Designing an antibody Fv against a bacterial acylphosphatase

The target is a bacterial acylphosphatase, a small enzyme that hydrolyses acyl phosphates. The binding site spans a helix and the strands beside it.

Target sequence: MTTWRWVVEGRVQGVGFRYFTTHAARSLGLRGWVRNRADGTVEIEVTGDASAVARLRLRVEMGPPGAHVSRIEEEALNRQPLDPLTGQPVGEGFGTIR

The binder is an antibody Fv, made of heavy chain (HC) and light chain (LC) variable domains.

Starting design: VH: QVQLQQPGAELVKPGASVKLSCKASGYIFDDYVMHWVKQRPGRGLEWIGRIIPEFGATKYNEKFKSKATLTVDKPSSTAYMQLSSLTSEDSAVYYCARLNIYPHFSIDYWGQGTTVTVSS VL: QAVVTQESALTTSPGETVTLTCRSSTGAIKTSNYVNWVQEKPDHLFTGLIGGRGSRIPGVPARFSGSLIGNKAALTITGAQTEDEAIYFCALYIVNRTVFGGGTKLTVL

Co-folded model of the target and the binder:
């Protein structure tokens, strides 16, 4: 099991990125969340099997049609994904949050 | 043992096409990315592109977008690169190289290269 | 388009510590560039040494280490050996693209 935080930079908002990420993560059996940030980036926290997390990373780099990913900042986490507004662990599955 | 097996040489005529192979063994083909790299004497290495065998997704260096086409055959664990409309500028050694994306994007194993010679 | 620059040649002696560098025309090299280091020996024998974020590829001797120093990436060979005489390439990942440096020829005398 591995847990990561990714901050995706580029033309990544308003192009279906959160929906794309959510569906990819669910198909890979990953837990976590994706959100838009006020600075125009997309933020992801994801946990699961290391191979599945790596596969999600590749899909995030490709992005949906219309997206242009220029950079991904990353951080390995020694914790489970936490809701950025409440600080509480997220539930089962993978979802879009605010 | 991870191996990337490439033919040693291809002699081709200008204007023709060639399809280069890279047979992978010793690992799960769909779990890794395959890169293709061009080397000419004194000119270092040029990245041509990569393919993700799991879903056939490709990305190309813009310089090679109209020159190279990357494909895979999953049952045989073989990656292919077709080079079209060959000129003398395409004479080079061409490598396949494996990328391990977990956890840190490591280019770990290389084929021995195929020497392509374009001559009339 | 990004240009990645390396020293063209360096000379060292057995037992010495030598540092090879890699610089990007687009700015400071960051951990998100997943800098790789690759060794070429005669004849066209390529082996991976260092993966992204300084990760040593399994089987590579511990004398090889990768780091970021200032705006550059660095490959340090601590206690160089005669068999380390080779050409060393850095590779930068720039979102769905890989860009190689020009290569450094290391001579060990």
């Amino acid at each position: 099991m591995t847990t990561w935080r990714w901050v995706v930079e580029g033309r990544v908002q308003g192009v279906g990125f959160r929906y794309f990420t959510t569906h990819a993560a669910r198909s890979l059996g990953l837990r976590g969340w994706v959100r838009n940030r006020a600075d125009g980036t997309v933020e992801i926290e994801v946990t699961g099997d290391a191979s599945a997390v790596a596969r999600l990373r590749l899909r995030v780099e490709m992005g949906p049609p219309g997206a242009h990913v220029s950079r991904i900042e990353e951080e390995a986490l020694n914790r489970q994904p936490l809701d950025p507004l409440t600080g509480q662990p997220v539930g089962e599955g993978f979802g879009t949050i605010r | 043992q991870v191996q990337l097996q490439q033919p040693g040489a291809e002699l081709v005529k200008p204007g023709a096409s060639v399809k280069l192979s890279c047979k992978a063994s010793g690992y799960i083909f769909d779990d890794y990315v395959m890169h293709w790299v061009k080397q000419r004497p004194g000119r270092g290495l040029e990245w041509i592109g990569r393919i993700i065998p799991e879903f056939g997704a490709t990305k190309y260096n813009e310089k090679f977008k109209s020159k190279a086409t990357l494909t895979v055959d999953k049952p045989s664990s073989t990656a292919y690169m077709q080079l079209s409309s060959l000129t003398s500028e395409d004479s080079a050694v061409y490598y396949c190289a494996r990328l391990n994306i977990y956890p840190h994007f490591s280019i770990d194993y290389w084929g021995q290269g195929t020497t392509v010679t374009v001559s009339s | 388009q990004a240009v990645v620059t390396q020293e063209s040649a360096l000379t060292t002696s057995p037992g010495e510590t030598v540092t090879l560098t890699c610089r990007s025309s687009t700015g400071a090299i960051k951990t998100s560039n997943y800098v790789n280091w690759v060794q070429e020996k005669p004849d066209h024998l390529f082996t991976g040494l260092i993966g992204g974020r300084g990760s040593r590829i399994p089987g590579v001797p511990a004398r090889f280490s990768g780091s970021l120093i200032g705006n550059k990436a660095a490959l340090t060979i601590t206690g160089a050996q005669t068999e380390d005489e080779a050409i060393y390439f850095c590779a930068l990942y720039i979102v769905n693209r890989t860009v190689f440096g020009g290569g450094t020829k290391l001579t060990v005398l």

Residues are numbered sequentially along each chain, without an antibody numbering scheme. Binder residues are marked HC or LC. All structures and outcomes here are computational predictions, plausible but not measured by experiment.

At the start, the HC covers the target helix from A50 to M62. The LC meets target R57 and E61 on that helix and reaches strand residues including W4, V69 and E74. Each design is made from, and compared with, the reference, meaning the best design so far.

Q: What happens with HC I52→M and LC R53→M?

A: The design ranks worse, and the reference stays. In CDR-H2, HC I52 rests against target L58, while in CDR-L2, LC R53 lies on target W4 and forms a salt bridge with E74. Methionine has neither isoleucine's branching nor arginine's charge. The model cannot place the mutant reliably, so its contacts are unknown and either mutation could be responsible.

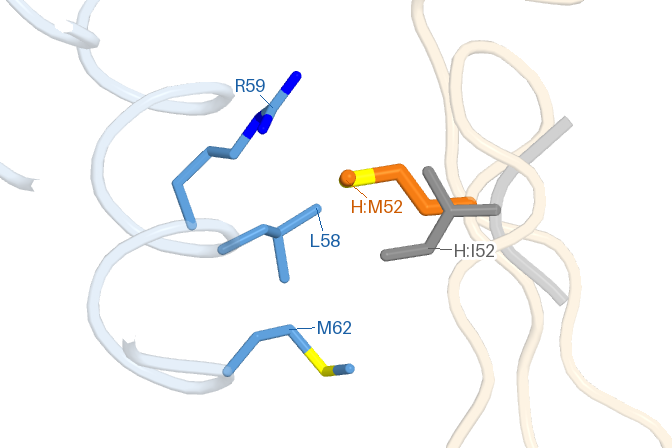
HC I52→M near target L58, R59 and M62, with the old side chain gray, the new one orange and target residues blue. Dashes in these pictures mark polar contacts in a single prediction; only those that persist from model to model count as bonds in the text.

Q: What does HC E54→R do?

A: The ranking is essentially unchanged, and the mutation is not kept. A CDR-H2 salt bridge with target R55 gives way to two nearby positive charges, which should be unfavorable. However, the binder shifts: HC F55 takes over from HC I52 against target L58, and HC K59 hydrogen-bonds to the backbone of target V69. These new contacts may offset the loss.

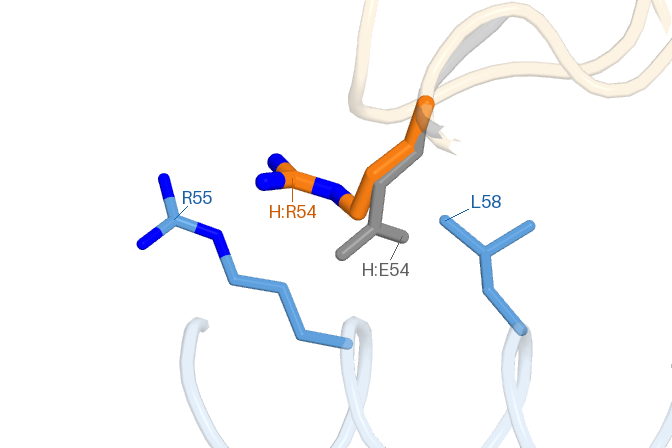
HC E54→R near target R55 and L58, with the old binder laid onto the new pose.

Q: How do LC Y34→R and LC N96→G fare together?

A: The modelled interaction gets much stronger, and this design becomes the reference. In CDR-L1, LC Y34 hydrogen-bonds to target R57 and E74. Arginine instead forms a salt bridge with E74, despite lying near the positive R57. LC N33 also engages target E74, while LC R53 loses its bridge to it.

In CDR-L3, the hydrogen bond from LC N96 to the backbone of target E61 is replaced by one from the glycine's own backbone to E61. Better charge pairing and a more pliable loop are both plausible explanations, but neither mutation is tested alone.

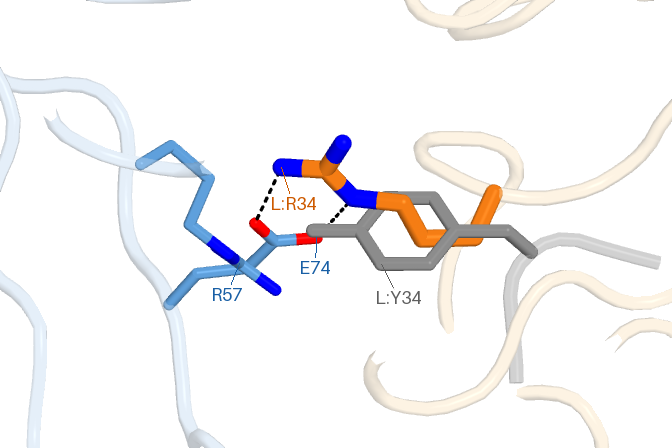
LC Y34→R with target R57 and E74.

Q: What about HC Y102→L with LC Y93→Q?

A: This pair is inferior by the score and is dropped. HC Y102 in CDR-H3 covers target A50 and S51, whereas leucine sits against A54. LC Y93 in CDR-L3 both leans on and hydrogen-bonds to target E61, but glutamine finds no lasting contact. LC N33 also leaves target E74. The tyrosines may offer reach and breadth that the replacements lack, though their effects cannot be separated.

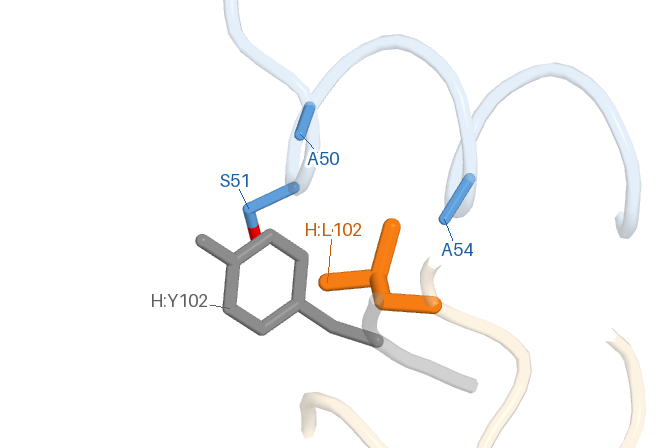
HC Y102→L with target A50, S51 and A54.

Q: What is the effect of LC N33→S?

A: The modelled interaction gets weaker, so asparagine stays. This CDR-L1 residue fits against target W4 and E74 and hydrogen-bonds to E74. The smaller serine keeps the hydrogen bond but loses the close fit. Since this is the only mutation, it suggests that filling the space matters here along with polarity.

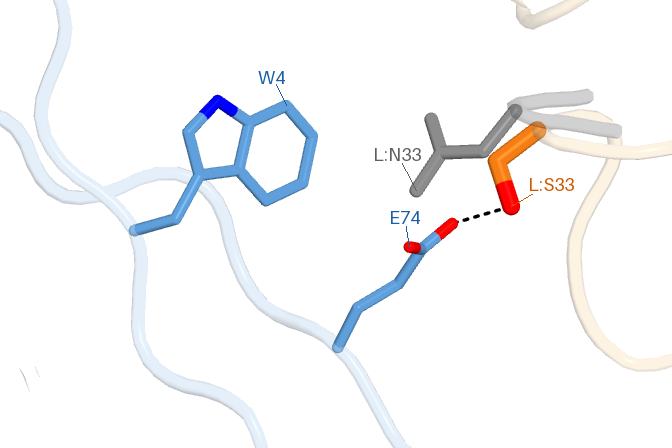
LC N33→S with target W4 and E74.

Q: How does the binder respond to LC R34→L and LC R53→L?

A: It ranks far worse, and both arginines are retained. The reference uses LC R34 for a salt bridge with target E74 and LC R53 to cover target W4. With the leucines, no dependable binding pose emerges. Leucine can neither pair with a carboxylate nor hydrogen-bond through its side chain, which probably suits this polar patch poorly.

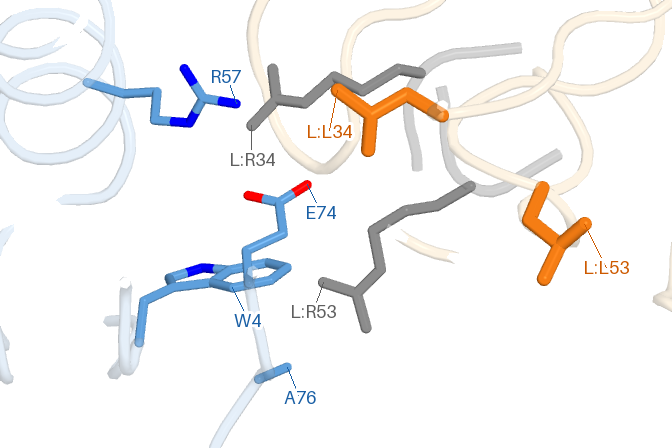
LC R34→L and LC R53→L near target W4, R57, E74 and A76.

Q: What follows from HC F105→Y and LC V95→I?

A: The result is inferior by the score and is set aside. HC F105 in CDR-H3 nestles against target R57 and L58, but tyrosine only grazes them and E61. In CDR-L3, isoleucine keeps the contacts of LC V95 with target V69 and R71, trading E61 for I72. Both mutations add a little bulk, which may disturb an already close fit.

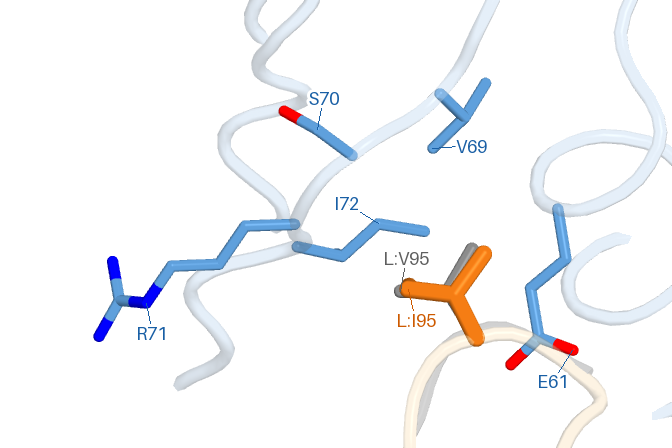
LC V95→I with target E61, V69, S70, R71 and I72.

Q: And HC I101→L with HC Y102→G?

A: The design ranks worse, leaving the reference in place. HC I101 touches target A54, R55 and L58, while leucine reaches only L58. Without the ring of HC Y102, glycine merely brushes target A50 and A54. HC F105 also loses target R57. Thinner coverage of the helix by CDR-H3 is the likely cause.

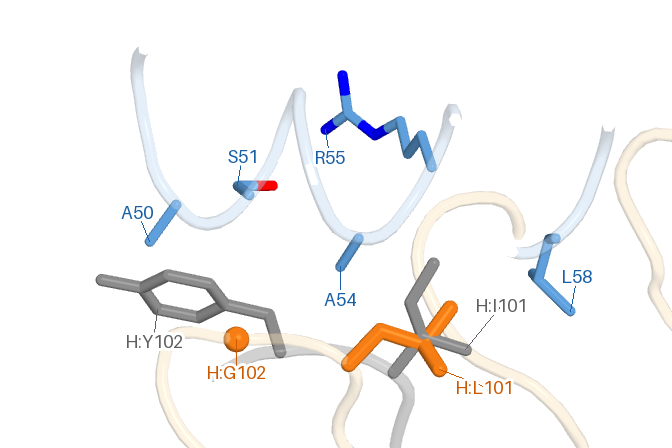
HC I101→L and HC Y102→G with target A50, S51, A54, R55 and L58.

Q: Where do HC D30→Y and LC R53→Y lead?

A: They lead to a weaker modelled interaction and are discarded. HC position 30, in CDR-H1, hardly meets target R55 with either side chain. LC Y53 keeps the contact with target W4 and adds packing and a hydrogen bond at E74. Meanwhile, LC N33 loses target E74, LC G96 loses its bond to E61, and LC K30 nears the like-charged R71. The local gain seems to be outweighed by losses elsewhere.

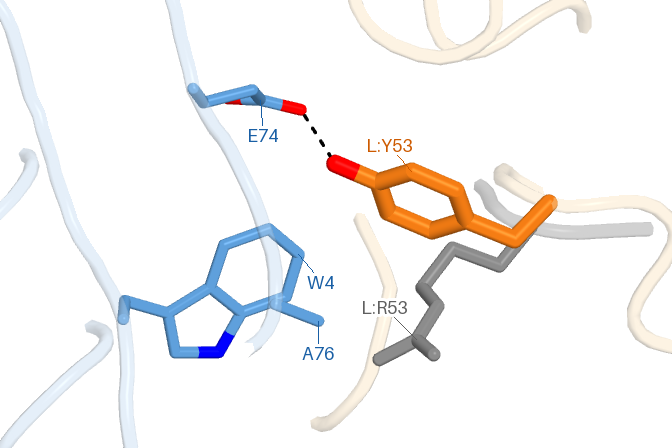
LC R53→Y with target W4, E74 and A76.

Q: What does HC F55→D change?

A: The score is about level, and phenylalanine stays. Its ring in CDR-H2 lies across target R59 and M62. Aspartate makes no stable contact, not even with the positive R59. HC K59 moves against target M62, perhaps compensating, although CDR-H3 loses some packing too. The ring appears less essential than its contacts suggest.

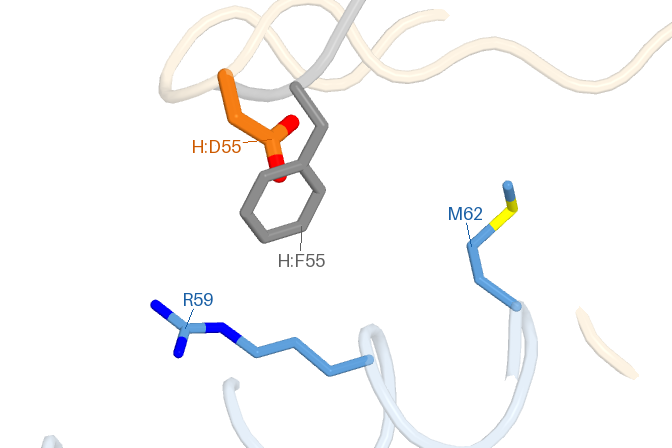
HC F55→D near target R59 and M62.

Q: What comes of LC G54→N?

A: The design is superior by the score and becomes the reference. Neither residue at this CDR-L2 position holds a contact with the target, so contacts do not explain the gain. Asparagine might restrain the loop that carries LC R53, but that is conjecture.

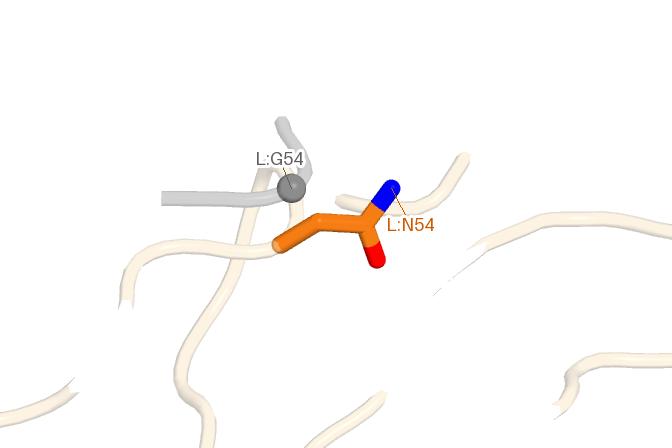
LC G54→N, with no target residue close enough to be drawn.

Q: How do HC R50→Y and HC F55→Y perform?

A: The modelled interaction gets much weaker, and neither is kept. HC R50 in CDR-H2 has no regular target contact, while tyrosine there reaches target M62. HC Y55 keeps target R59 but loses M62. HC A57 also leaves M62, and HC F105 comes away from target R57 and L58. A new salt bridge from LC R34 to target E61 does not rescue the design. The ring at HC position 50 may crowd its neighbors.

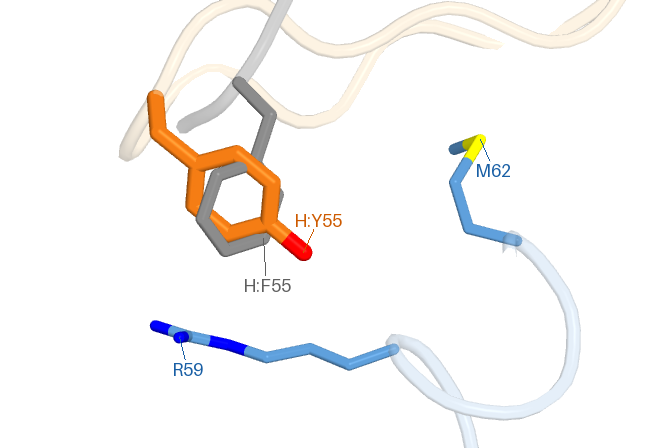
HC F55→Y with target R59 and M62.

Q: What if the mutations are HC R50→S and HC F55→L?

A: The design ranks worse and is not adopted. Serine only skims target M62, and leucine keeps just R59. The binder shifts, bringing HC I52 against target R59 and M62 but breaking the salt bridge from HC E54 to target R55 and the contact of HC F105 with R57. Since HC F55→D alone is tolerated, both paired results hint that HC R50 supports the site indirectly, although it is never changed alone.

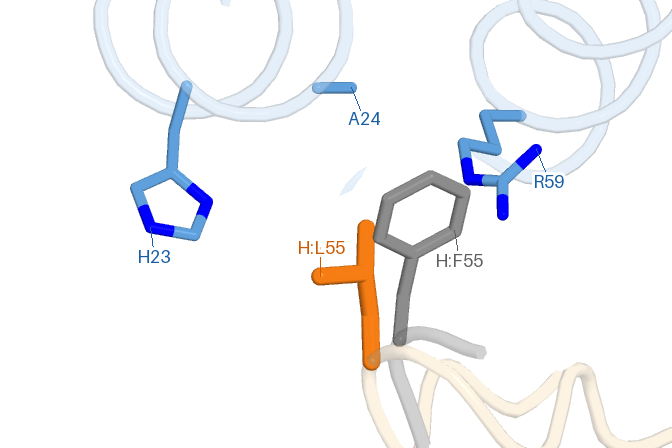
HC F55→L with target H23, A24 and R59, the old binder laid onto the new pose.

Q: What happens with HC H104→S and LC T98→F?

A: The pair ranks better, giving a new reference. These CDR-H3 and CDR-L3 positions make no persistent target contact before or after. The one addition is HC I52 against target M62. The loops may settle differently, but the contacts explain little and cannot divide the credit.

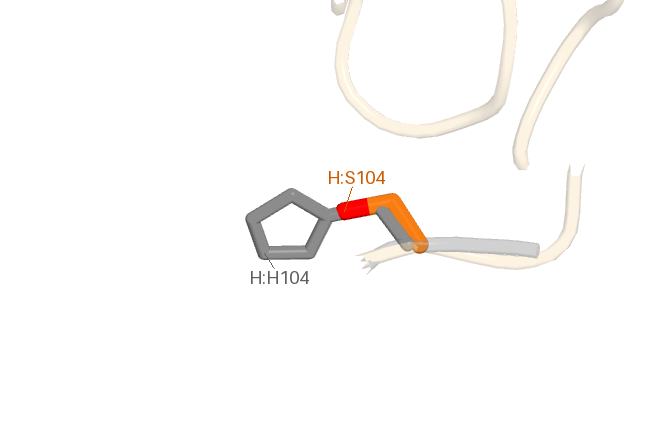
HC H104→S, with no target residue close enough to be drawn.

Q: What does LC S55→N do?

A: The modelled interaction is much the same, so serine stays. Neither side chain at this CDR-L2 position engages the target. Around target E74, contacts from LC S32 and LC R53 give way to ones from LC N33, which suggests that the two arrangements are about equally favorable.

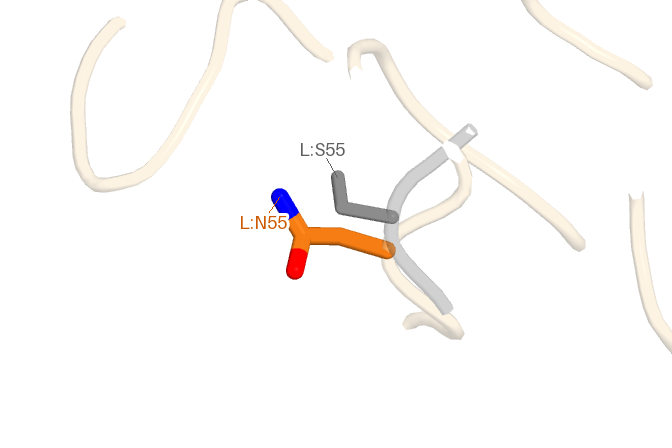
LC S55→N, with no target residue close enough to be drawn.

The best design overall carries HC H104→S together with LC Y34→R, G54→N, N96→G and T98→F. It ranks far better than the start, and its interface is predicted with confidence.

Final design: VH: QVQLQQPGAELVKPGASVKLSCKASGYIFDDYVMHWVKQRPGRGLEWIGRIIPEFGATKYNEKFKSKATLTVDKPSSTAYMQLSSLTSEDSAVYYCARLNIYPSFSIDYWGQGTTVTVSS VL: QAVVTQESALTTSPGETVTLTCRSSTGAIKTSNRVNWVQEKPDHLFTGLIGGRNSRIPGVPARFSGSLIGNKAALTITGAQTEDEAIYFCALYIVGRFVFGGGTKLTVL

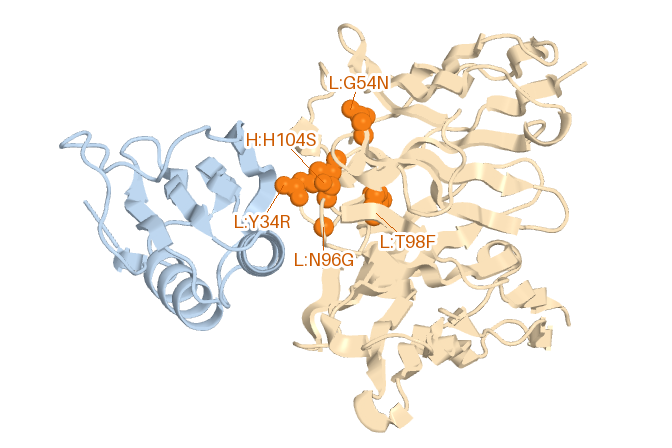
The whole final complex, with the target pale blue, the binder pale orange and side chains that differ from the start as orange spheres.

On the target helix, the predictions favor close, largely hydrophobic coverage. HC V33, I52, I101 and F105 surround target L58, HC Y102 covers A50, S51 and A54, and HC D31 supplies a negative charge for R55. The ring of HC F55 and the charge of HC E54 appear more negotiable.

Toward the strands, they favor polar partners for target E74, with arginines at LC 34 and 53, the latter also covering W4. Target E61 is well served by the LC Y93 side chain and the LC G96 backbone, with the compact LC V95 alongside.

The predictions argue against replacing both LC arginines with hydrophobic residues, shrinking LC N33, thinning the CDR-H3 packing, or enlarging HC F105 and LC V95 together. HC R50 is probably best left alone, although other loop positions without target contacts can yield gains. Most of these lessons come from paired mutations, so they apply more firmly to patches than to single residues.